The target is a Roadblock/LAMTOR2 domain-containing protein from Pseudomonadota, possibly a single domain of a longer chain.

Target sequence: MNDIDIAALDRSVESVRSFLKEGLITTDIWNRRDGLSLAGINQQPAAVALFNQITDALEEAYRATEFPPLNRFYMLDLETDKTMLIIRHSKEMLQGIMLDTTKTNLGMLLSVVLPRALDDVAKACR

The site spans two helical stretches of the target and the loops beside them. One stretch carries S15, S18 and F19, with K21 in the loop that follows. The other carries G107, M108, S111, V112 and R116, with N105 in the loop before it.

The starting design is a 63-residue helical minibinder: SDEDDEEMAEALLAYLVKLGEDPNATDEDIEEAYELAKDFASDDERERVVEVFKAALKKKAQQ

Folding the sequences together gives this model.
């Protein structure tokens, strides 16, 4: 049985909010096997289900080719000034972060927030 | 917690150094990272945050 430190997941989510402030719209950290969000802010079950399916499709598409497999994350530029960042923390743990693009510094997101989130969740799931 | 704040400040200081060396970074990028670093920095770190910010702007100006 994998031990997951839920309090540590909550602290990681709070760090994400602290960096992103008003740019953060939602985040969920979920177990991809069952789609249940373990931690988050303004949690969105429908978004979890959607991006669970999209991540499965991306991984299958990459496996069907000789391209390098999907690794740590992907991003989607969405209409209405939204950005969706999906993080693959592990084979079983995903995180989605929905952002207001007009209030988000992408350099800070990718160079500071993303590496911190990866490290935080890896430690929580030891 | 205070330890979490110090870790976030350190990450932002490292990012500030990178911004000063990035030809594509703007002064606004550097200023935004600086303001956020101040939010997390303790009183003991305040002078260091200012020094790193000034160094980043100086390196940017050399480009």
């Amino acid at each position: 049985m994998n031990d997951i430190d839920i309090a540590a997941l909550d602290r990681s989510v709070e760090s994400v909010r602290s960096f992103l402030k008003e740019g953060l719209i939602t985040t969920d950290i979920w177990n991809r096997r069952d789609g249940l969000s373990l931690a988050g802010i303004n949690q969105q079950p429908a978004a979890v289900a959607l991006f669970n399916q999209i991540t499965d499709a991306l991984e299958e598409a990459y496996r069907a080719t000789e391209f390098p497999p999907l690794n740590r994350f992907y991003m989607l530029d969405l209409e209405t000034d939204k950005t969706m960042l999906i993080i693959r923390h592990s084979k079983e743990m995903l995180q989605g972060i929905m952002l207001d693009t007009t209030k988000t510094n992408l350099g800070m997101l990718l160079s500071v927030v993303l590496p911190r989130a990866l490290d935080d969740v890896a430690k929580a799931c030891r | 917690s205070d330890e979490d704040d110090e870790e976030m400040a350190e990450a932002l200081l490292a990012y500030l150094v990178k911004l000063g060396e990035d030809p594509n970074a703007t002064d606004e990028d550097i200023e935004e990272a600086y303001e956020l670093a101040k939010d997390f920095a303790s009183d003991d770190e305040r002078e260091r945050v200012v020094e790193v910010f000034k160094a980043a702007l100086k390196k940017k100006a050399q480009q």

All structures and binding effects here are computed estimates, and none has been tested experimentally. Each mutant is built on the best design so far, the reference, and compared with it. The first reference is the starting design, which cannot be placed on the target with confidence.

## L12A and E32R

Once L12A and E32R are introduced, the design becomes a weaker binder in the prediction. The first change trims a hydrophobic side chain in helix 1, and the second reverses a charge in helix 2. Neither design docks reliably, so there are no contacts to explain the drop, and the starting design stays.

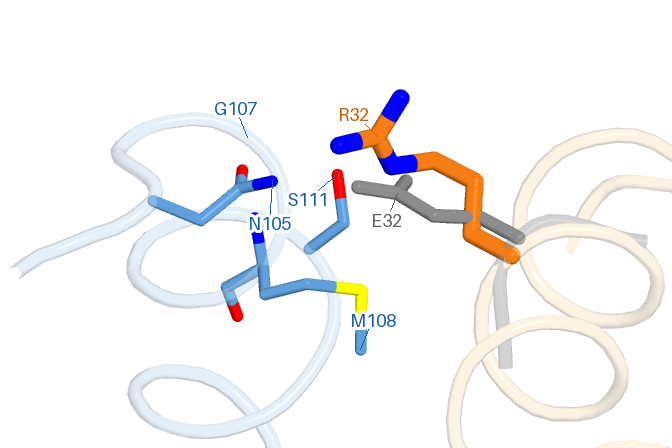
E32R near target N105, G107, M108 and S111, with the old binder laid onto the new pose, the old side chain gray, the new one orange and target residues blue. Only one of the repeated predictions is pictured each time, with dashes for its possible hydrogen bonds; the text counts only contacts that most of the models share.

## A33I

If the binder undergoes A33I, its complex with the target is predicted to form far more readily. A well-defined pose now appears, with I33 in helix 2 resting against target M108. Isoleucine offers much more nonpolar surface than alanine, and it plausibly anchors the helix on that methionine. This mutant becomes the reference.

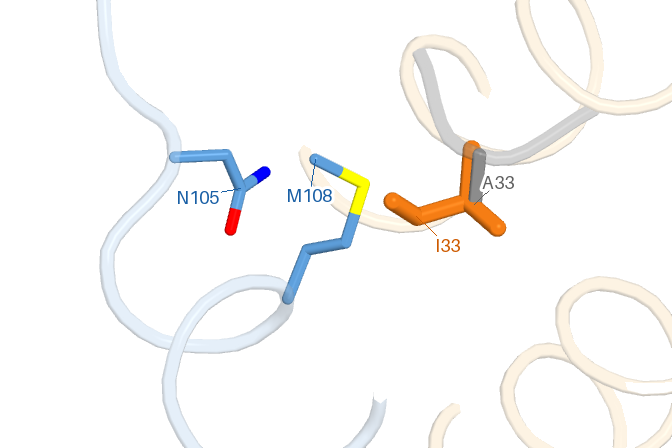
A33I with target N105 and M108.

## I33L

Consider I33L. Relative to the reference, the predicted affinity is sharply lowered. Leucine still meets target M108, so the contacts alone don't explain the loss. The two residues are isomers, but isoleucine branches closer to the backbone, which suggests that shape matters here as well as hydrophobicity. I33 stays.

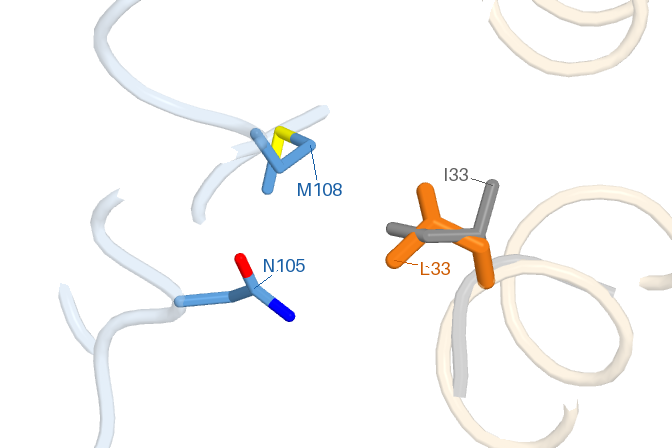
I33L beside target N105 and M108.

## F40L

The F40L mutant is modeled as a worse binder than the reference. F40, in helix 2, lies against target S18, whereas leucine makes no lasting contact with the target. The smaller side chain probably cannot cover the same distance as the ring, so F40 is kept.

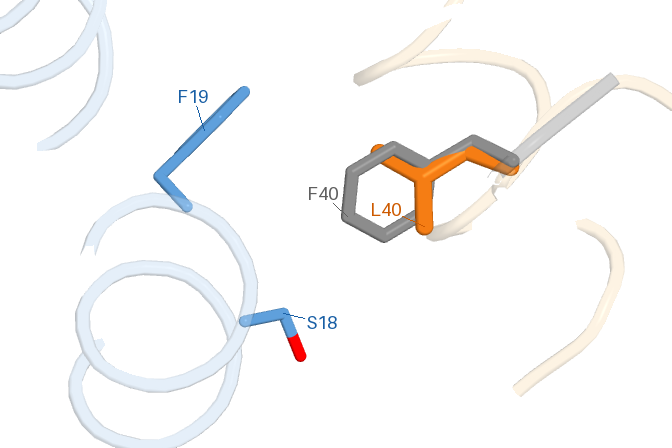
F40L with target S18 and F19.

## M8E and E21K

Under M8E and E21K, both in helix 1, the computed affinity moves downward. M8 lies across target S15, S18 and F19. Glutamate keeps F19 and loses S18, while adding a hydrogen bond to S15 and a salt bridge to R116. Binder position 21 stays off the target with either charge. The new polar contacts look attractive, yet the pair is dropped, and we can't tell which change is responsible.

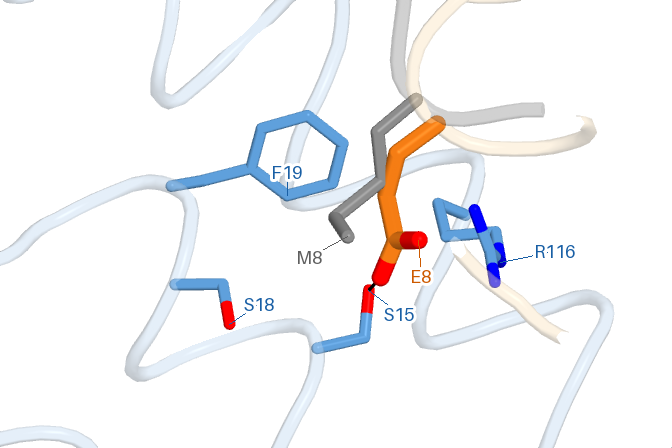
M8E among target S15, S18, F19 and R116.

## M8V

Adding M8V to the binder should make binding weaker. Valine keeps target S18 and F19 but loses S15, and the binder shifts. Binder D5 gains a salt bridge to target K21, A11 reaches target F19, and L36 reaches target N105. Meanwhile binder L12 leaves F19, and both Y15 and I33 leave target M108. A short, branched residue seems to seat the helix differently at the expense of the hydrophobic contacts, so M8 remains.

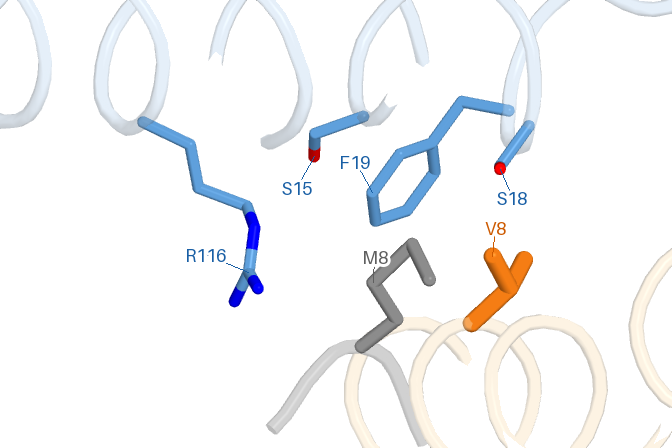
M8V among target S15, S18, F19 and R116.

## M8K

With M8K in place, the design becomes a tighter binder, by prediction. Lysine lies along target S15 and F19 as methionine does, and it makes a hydrogen bond to S18. Binder F40 also picks up F19, while binder E7 loses its salt bridge to target R116. Lysine likely suits this partly polar patch because it combines a long nonpolar stem with a tip that can bond to serine. K8 is carried forward.

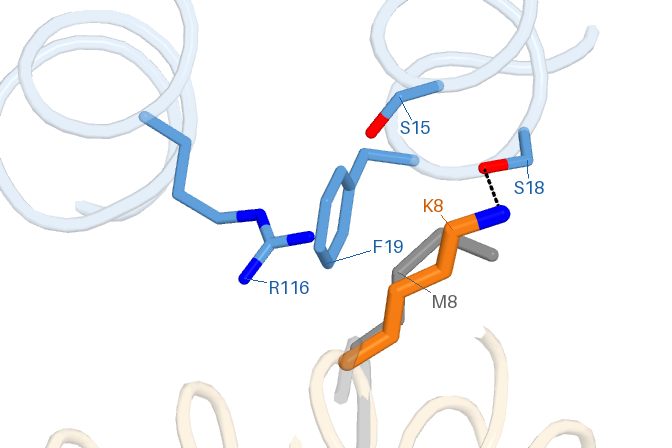
M8K among target S15, S18, F19 and R116.

## Y15H and F40P

If the binder undergoes Y15H and F40P, the modeled complex forms far less readily, and no reliable pose remains. In the reference, Y15 in helix 1 covers target G107, M108, S111 and V112 and hydrogen-bonds to the backbone of the first two. F40 covers target S18 and F19. Histidine shrinks one ring, while proline removes the other and tends to disrupt helices. Either could be costly, and neither is kept.

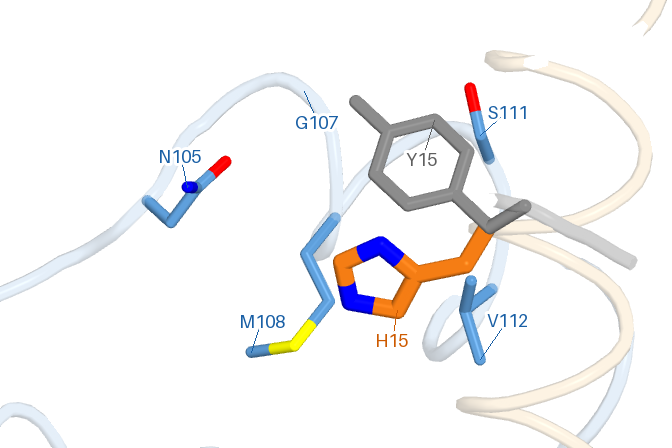
Y15H near target N105, G107, M108, S111 and V112, with the mutant laid onto the earlier design's pose.

## E7Q

Take E7Q next. The predicted affinity is neither appreciably raised nor lowered. In helix 1, glutamate and glutamine both just graze target R116, which suggests that the negative charge contributes little here. The reference keeps E7.

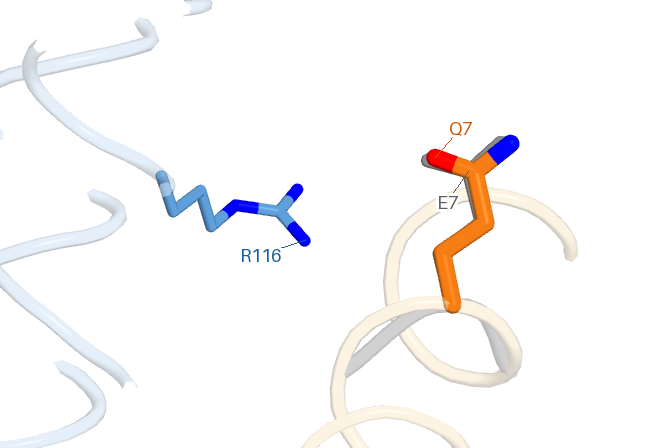
E7Q beside target R116.

## D39E and E45L

The mutant with D39E and E45L is predicted to be a better binder than the reference. Position 39, in helix 2, forms a salt bridge with target K21 before and after, though the longer glutamate may reach it more comfortably. Position 45, in helix 3, has no persistent target contact, so leucine would have to act indirectly, perhaps by stabilizing the helix. The credit can't be divided, and both changes go forward.

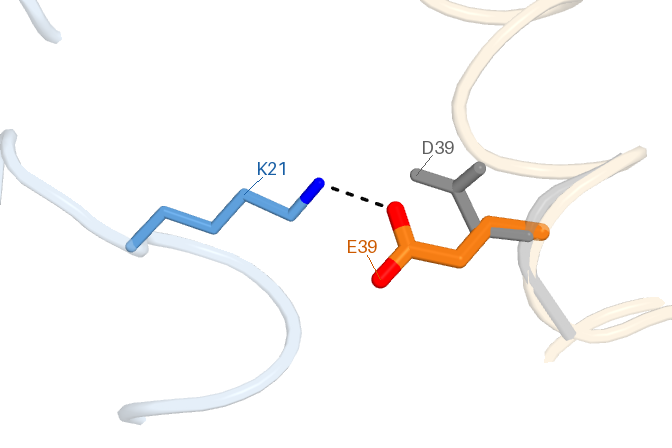
D39E with target K21.

## E7H

Under E7H, the modeled affinity moves downward. Histidine only brushes target R116, just as glutamate does, so the contacts offer no explanation. One possibility is that a ring suits this spot less well than flexible glutamate or glutamine. E7 stays.

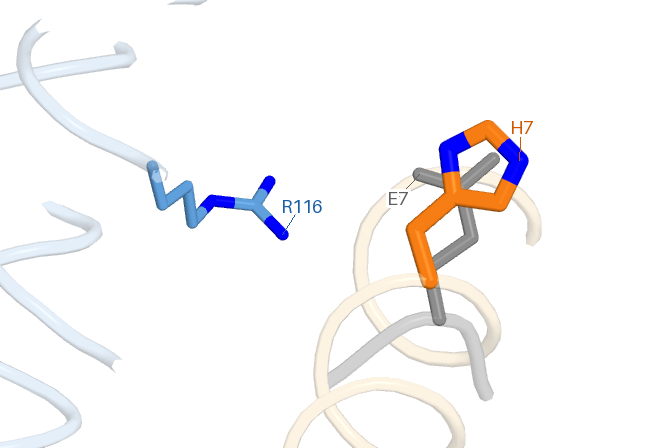
E7H beside target R116.

## L12Q

Adding L12Q should make binding much weaker, and the binder no longer docks convincingly. L12, in helix 1, touches target F19, M108 and V112, linking the two helical stretches of the site. Glutamine is similar in size, but its amide would presumably sit among nonpolar groups with few hydrogen-bond partners. L12 is retained.

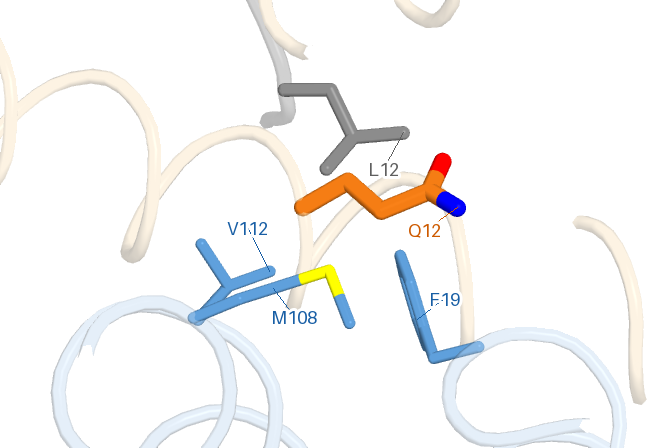
L12Q near target F19, M108 and V112, with the mutant laid onto the earlier design's pose.

## E31K, R46E and V52I

Once E31K, R46E and V52I are introduced, the binder is expected to become weaker. Position 31 is in helix 2, the others are in helix 3, and none holds a contact with the target before or after. Binder E7 regains its salt bridge to target R116, which leaves the decline unexplained by contacts. The charge reversals or the extra bulk might disturb the binder's own fold. All three are discarded.

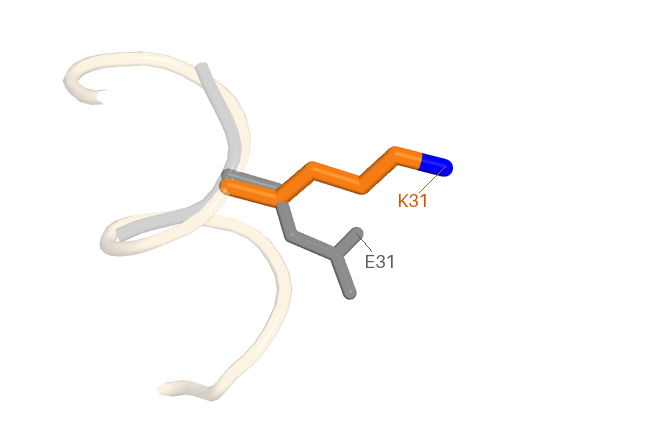
E31K, with no target residue close enough to be drawn.

## E7V

If the binder undergoes E7V, the complex is predicted to form far less readily. Valine, too, makes only glancing contact with target R116, so the interface doesn't account for so large an effect. Valine is less favorable in helices than glutamate or glutamine, as is histidine, so helix stability could explain the whole series at this position. E7 is kept.

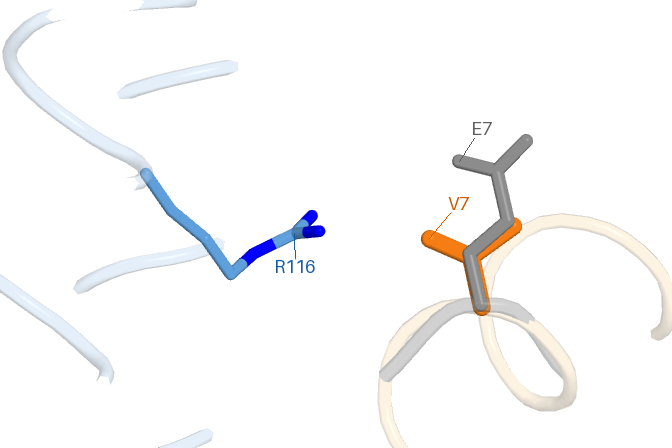
E7V beside target R116.

## K8M, E32D and I33A

Consider K8M, E32D and I33A together. The computed affinity is greatly lowered. Methionine keeps its neighbors on the target but gives up the hydrogen bond to S18, and binder F40 loses target F19. Aspartate is shorter than glutamate and loses the hydrogen bond to target N105, merely skimming N105 and M108. Alanine hardly reaches M108.

New links from binder E7 to target R116 and from binder D29 to target N105 evidently don't compensate. Two of these changes undo earlier gains, which fits the result, but the effect of E32D can't be separated. The reference stands.

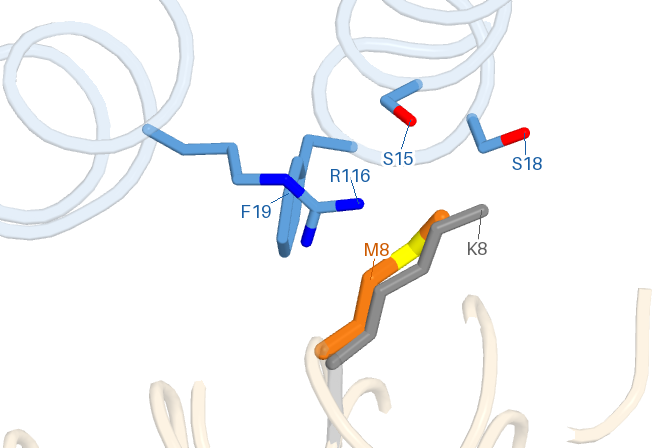
K8M among target S15, S18, F19 and R116.

## D4E, E6D and D43E

The mutant carrying D4E, E6D and D43E is a better binder than the reference in the model. Positions 4 and 6 are in helix 1, and 43 is in helix 3. Each change preserves charge, and none of these residues engages the target consistently, so contacts don't explain the gain. A subtle effect on the helix ends is possible. All three are carried forward.

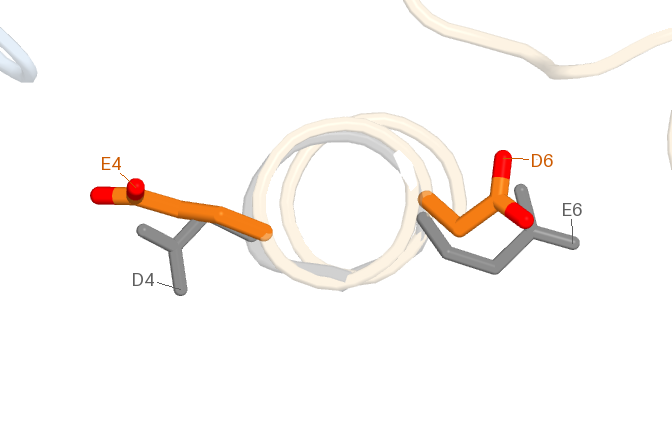
D4E and E6D, with no target residue close enough to be drawn.

## E21H

Under E21H, the predicted affinity hardly moves. This helix 1 position has no regular contact with the target as either residue, which fits its tolerance of the change. E21 stays.

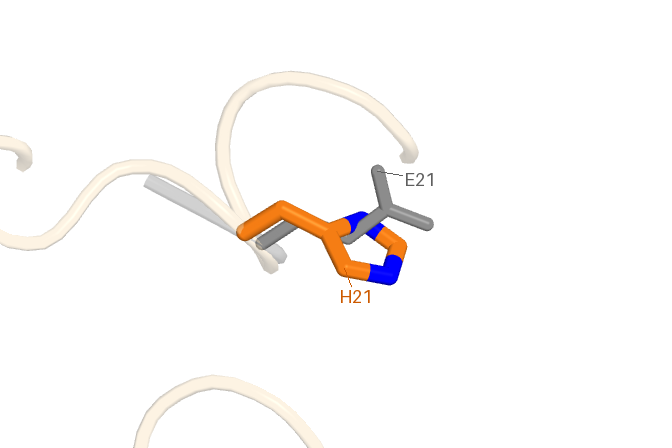
E21H, with no target residue close enough to be drawn.

## Y15H

Adding Y15H alone should make binding much weaker. Tyrosine covers target G107, M108, S111 and V112 and hydrogen-bonds to the G107 backbone. Histidine keeps only V112, and binder L12 loses its own contact with V112. Glycine has no side chain, leaving backbone exposed that tyrosine's long ring and hydroxyl can reach but histidine apparently cannot. Histidine is therefore costly even without F40P, and Y15 stays.

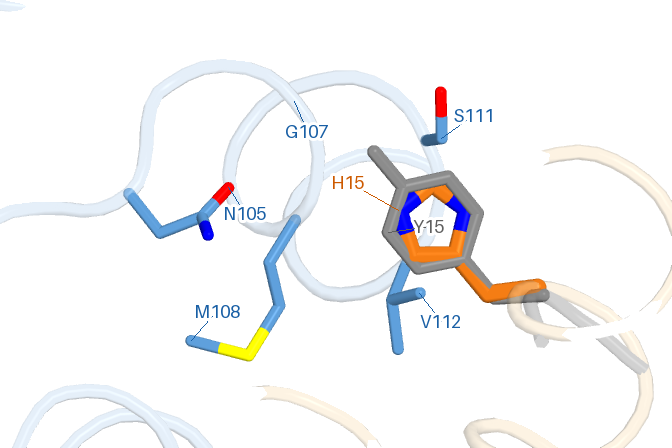
Y15H with target N105, G107, M108, S111 and V112.

## What the predictions favor

The best design is the reference reached with D4E, E6D and D43E, which also carries M8K, A33I, D39E and E45L. It is predicted to bind far better than the start, with a confidently modeled interface.

Final sequence: SDEEDDEKAEALLAYLVKLGEDPNATDEDIEEIYELAKEFASEDLRERVVEVFKAALKKKAQQ

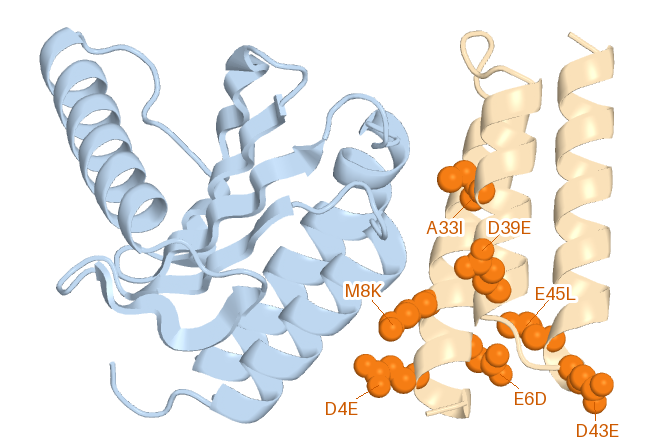
The final complex, with the target pale blue, the binder pale orange and side chains that differ from the start shown as orange spheres.

The predictions favor a hydrophobic center over target F19, M108 and V112. Binder L12 touches all three, I33 and L36 rest on M108, and F40 covers F19 and S18. Shape appears important, with isoleucine preferred at 33, the aromatic ring at 40, and tyrosine at 15, where it also bonds to the target's G107 backbone.

Around that center, the favored design uses long polar side chains. Binder K8 bonds to target S18, E32 to target N105, and E39 to target K21, although only the lysine's benefit is shown by a single change.

The predictions argue against a polar residue at binder position 12, smaller side chains at 15 or 40, alanine or leucine at 33, valine at 7 or 8, and histidine at 7. They also give little reason to chase a salt bridge to target R116, which appears in several mutants predicted to bind worse and is absent from the best design.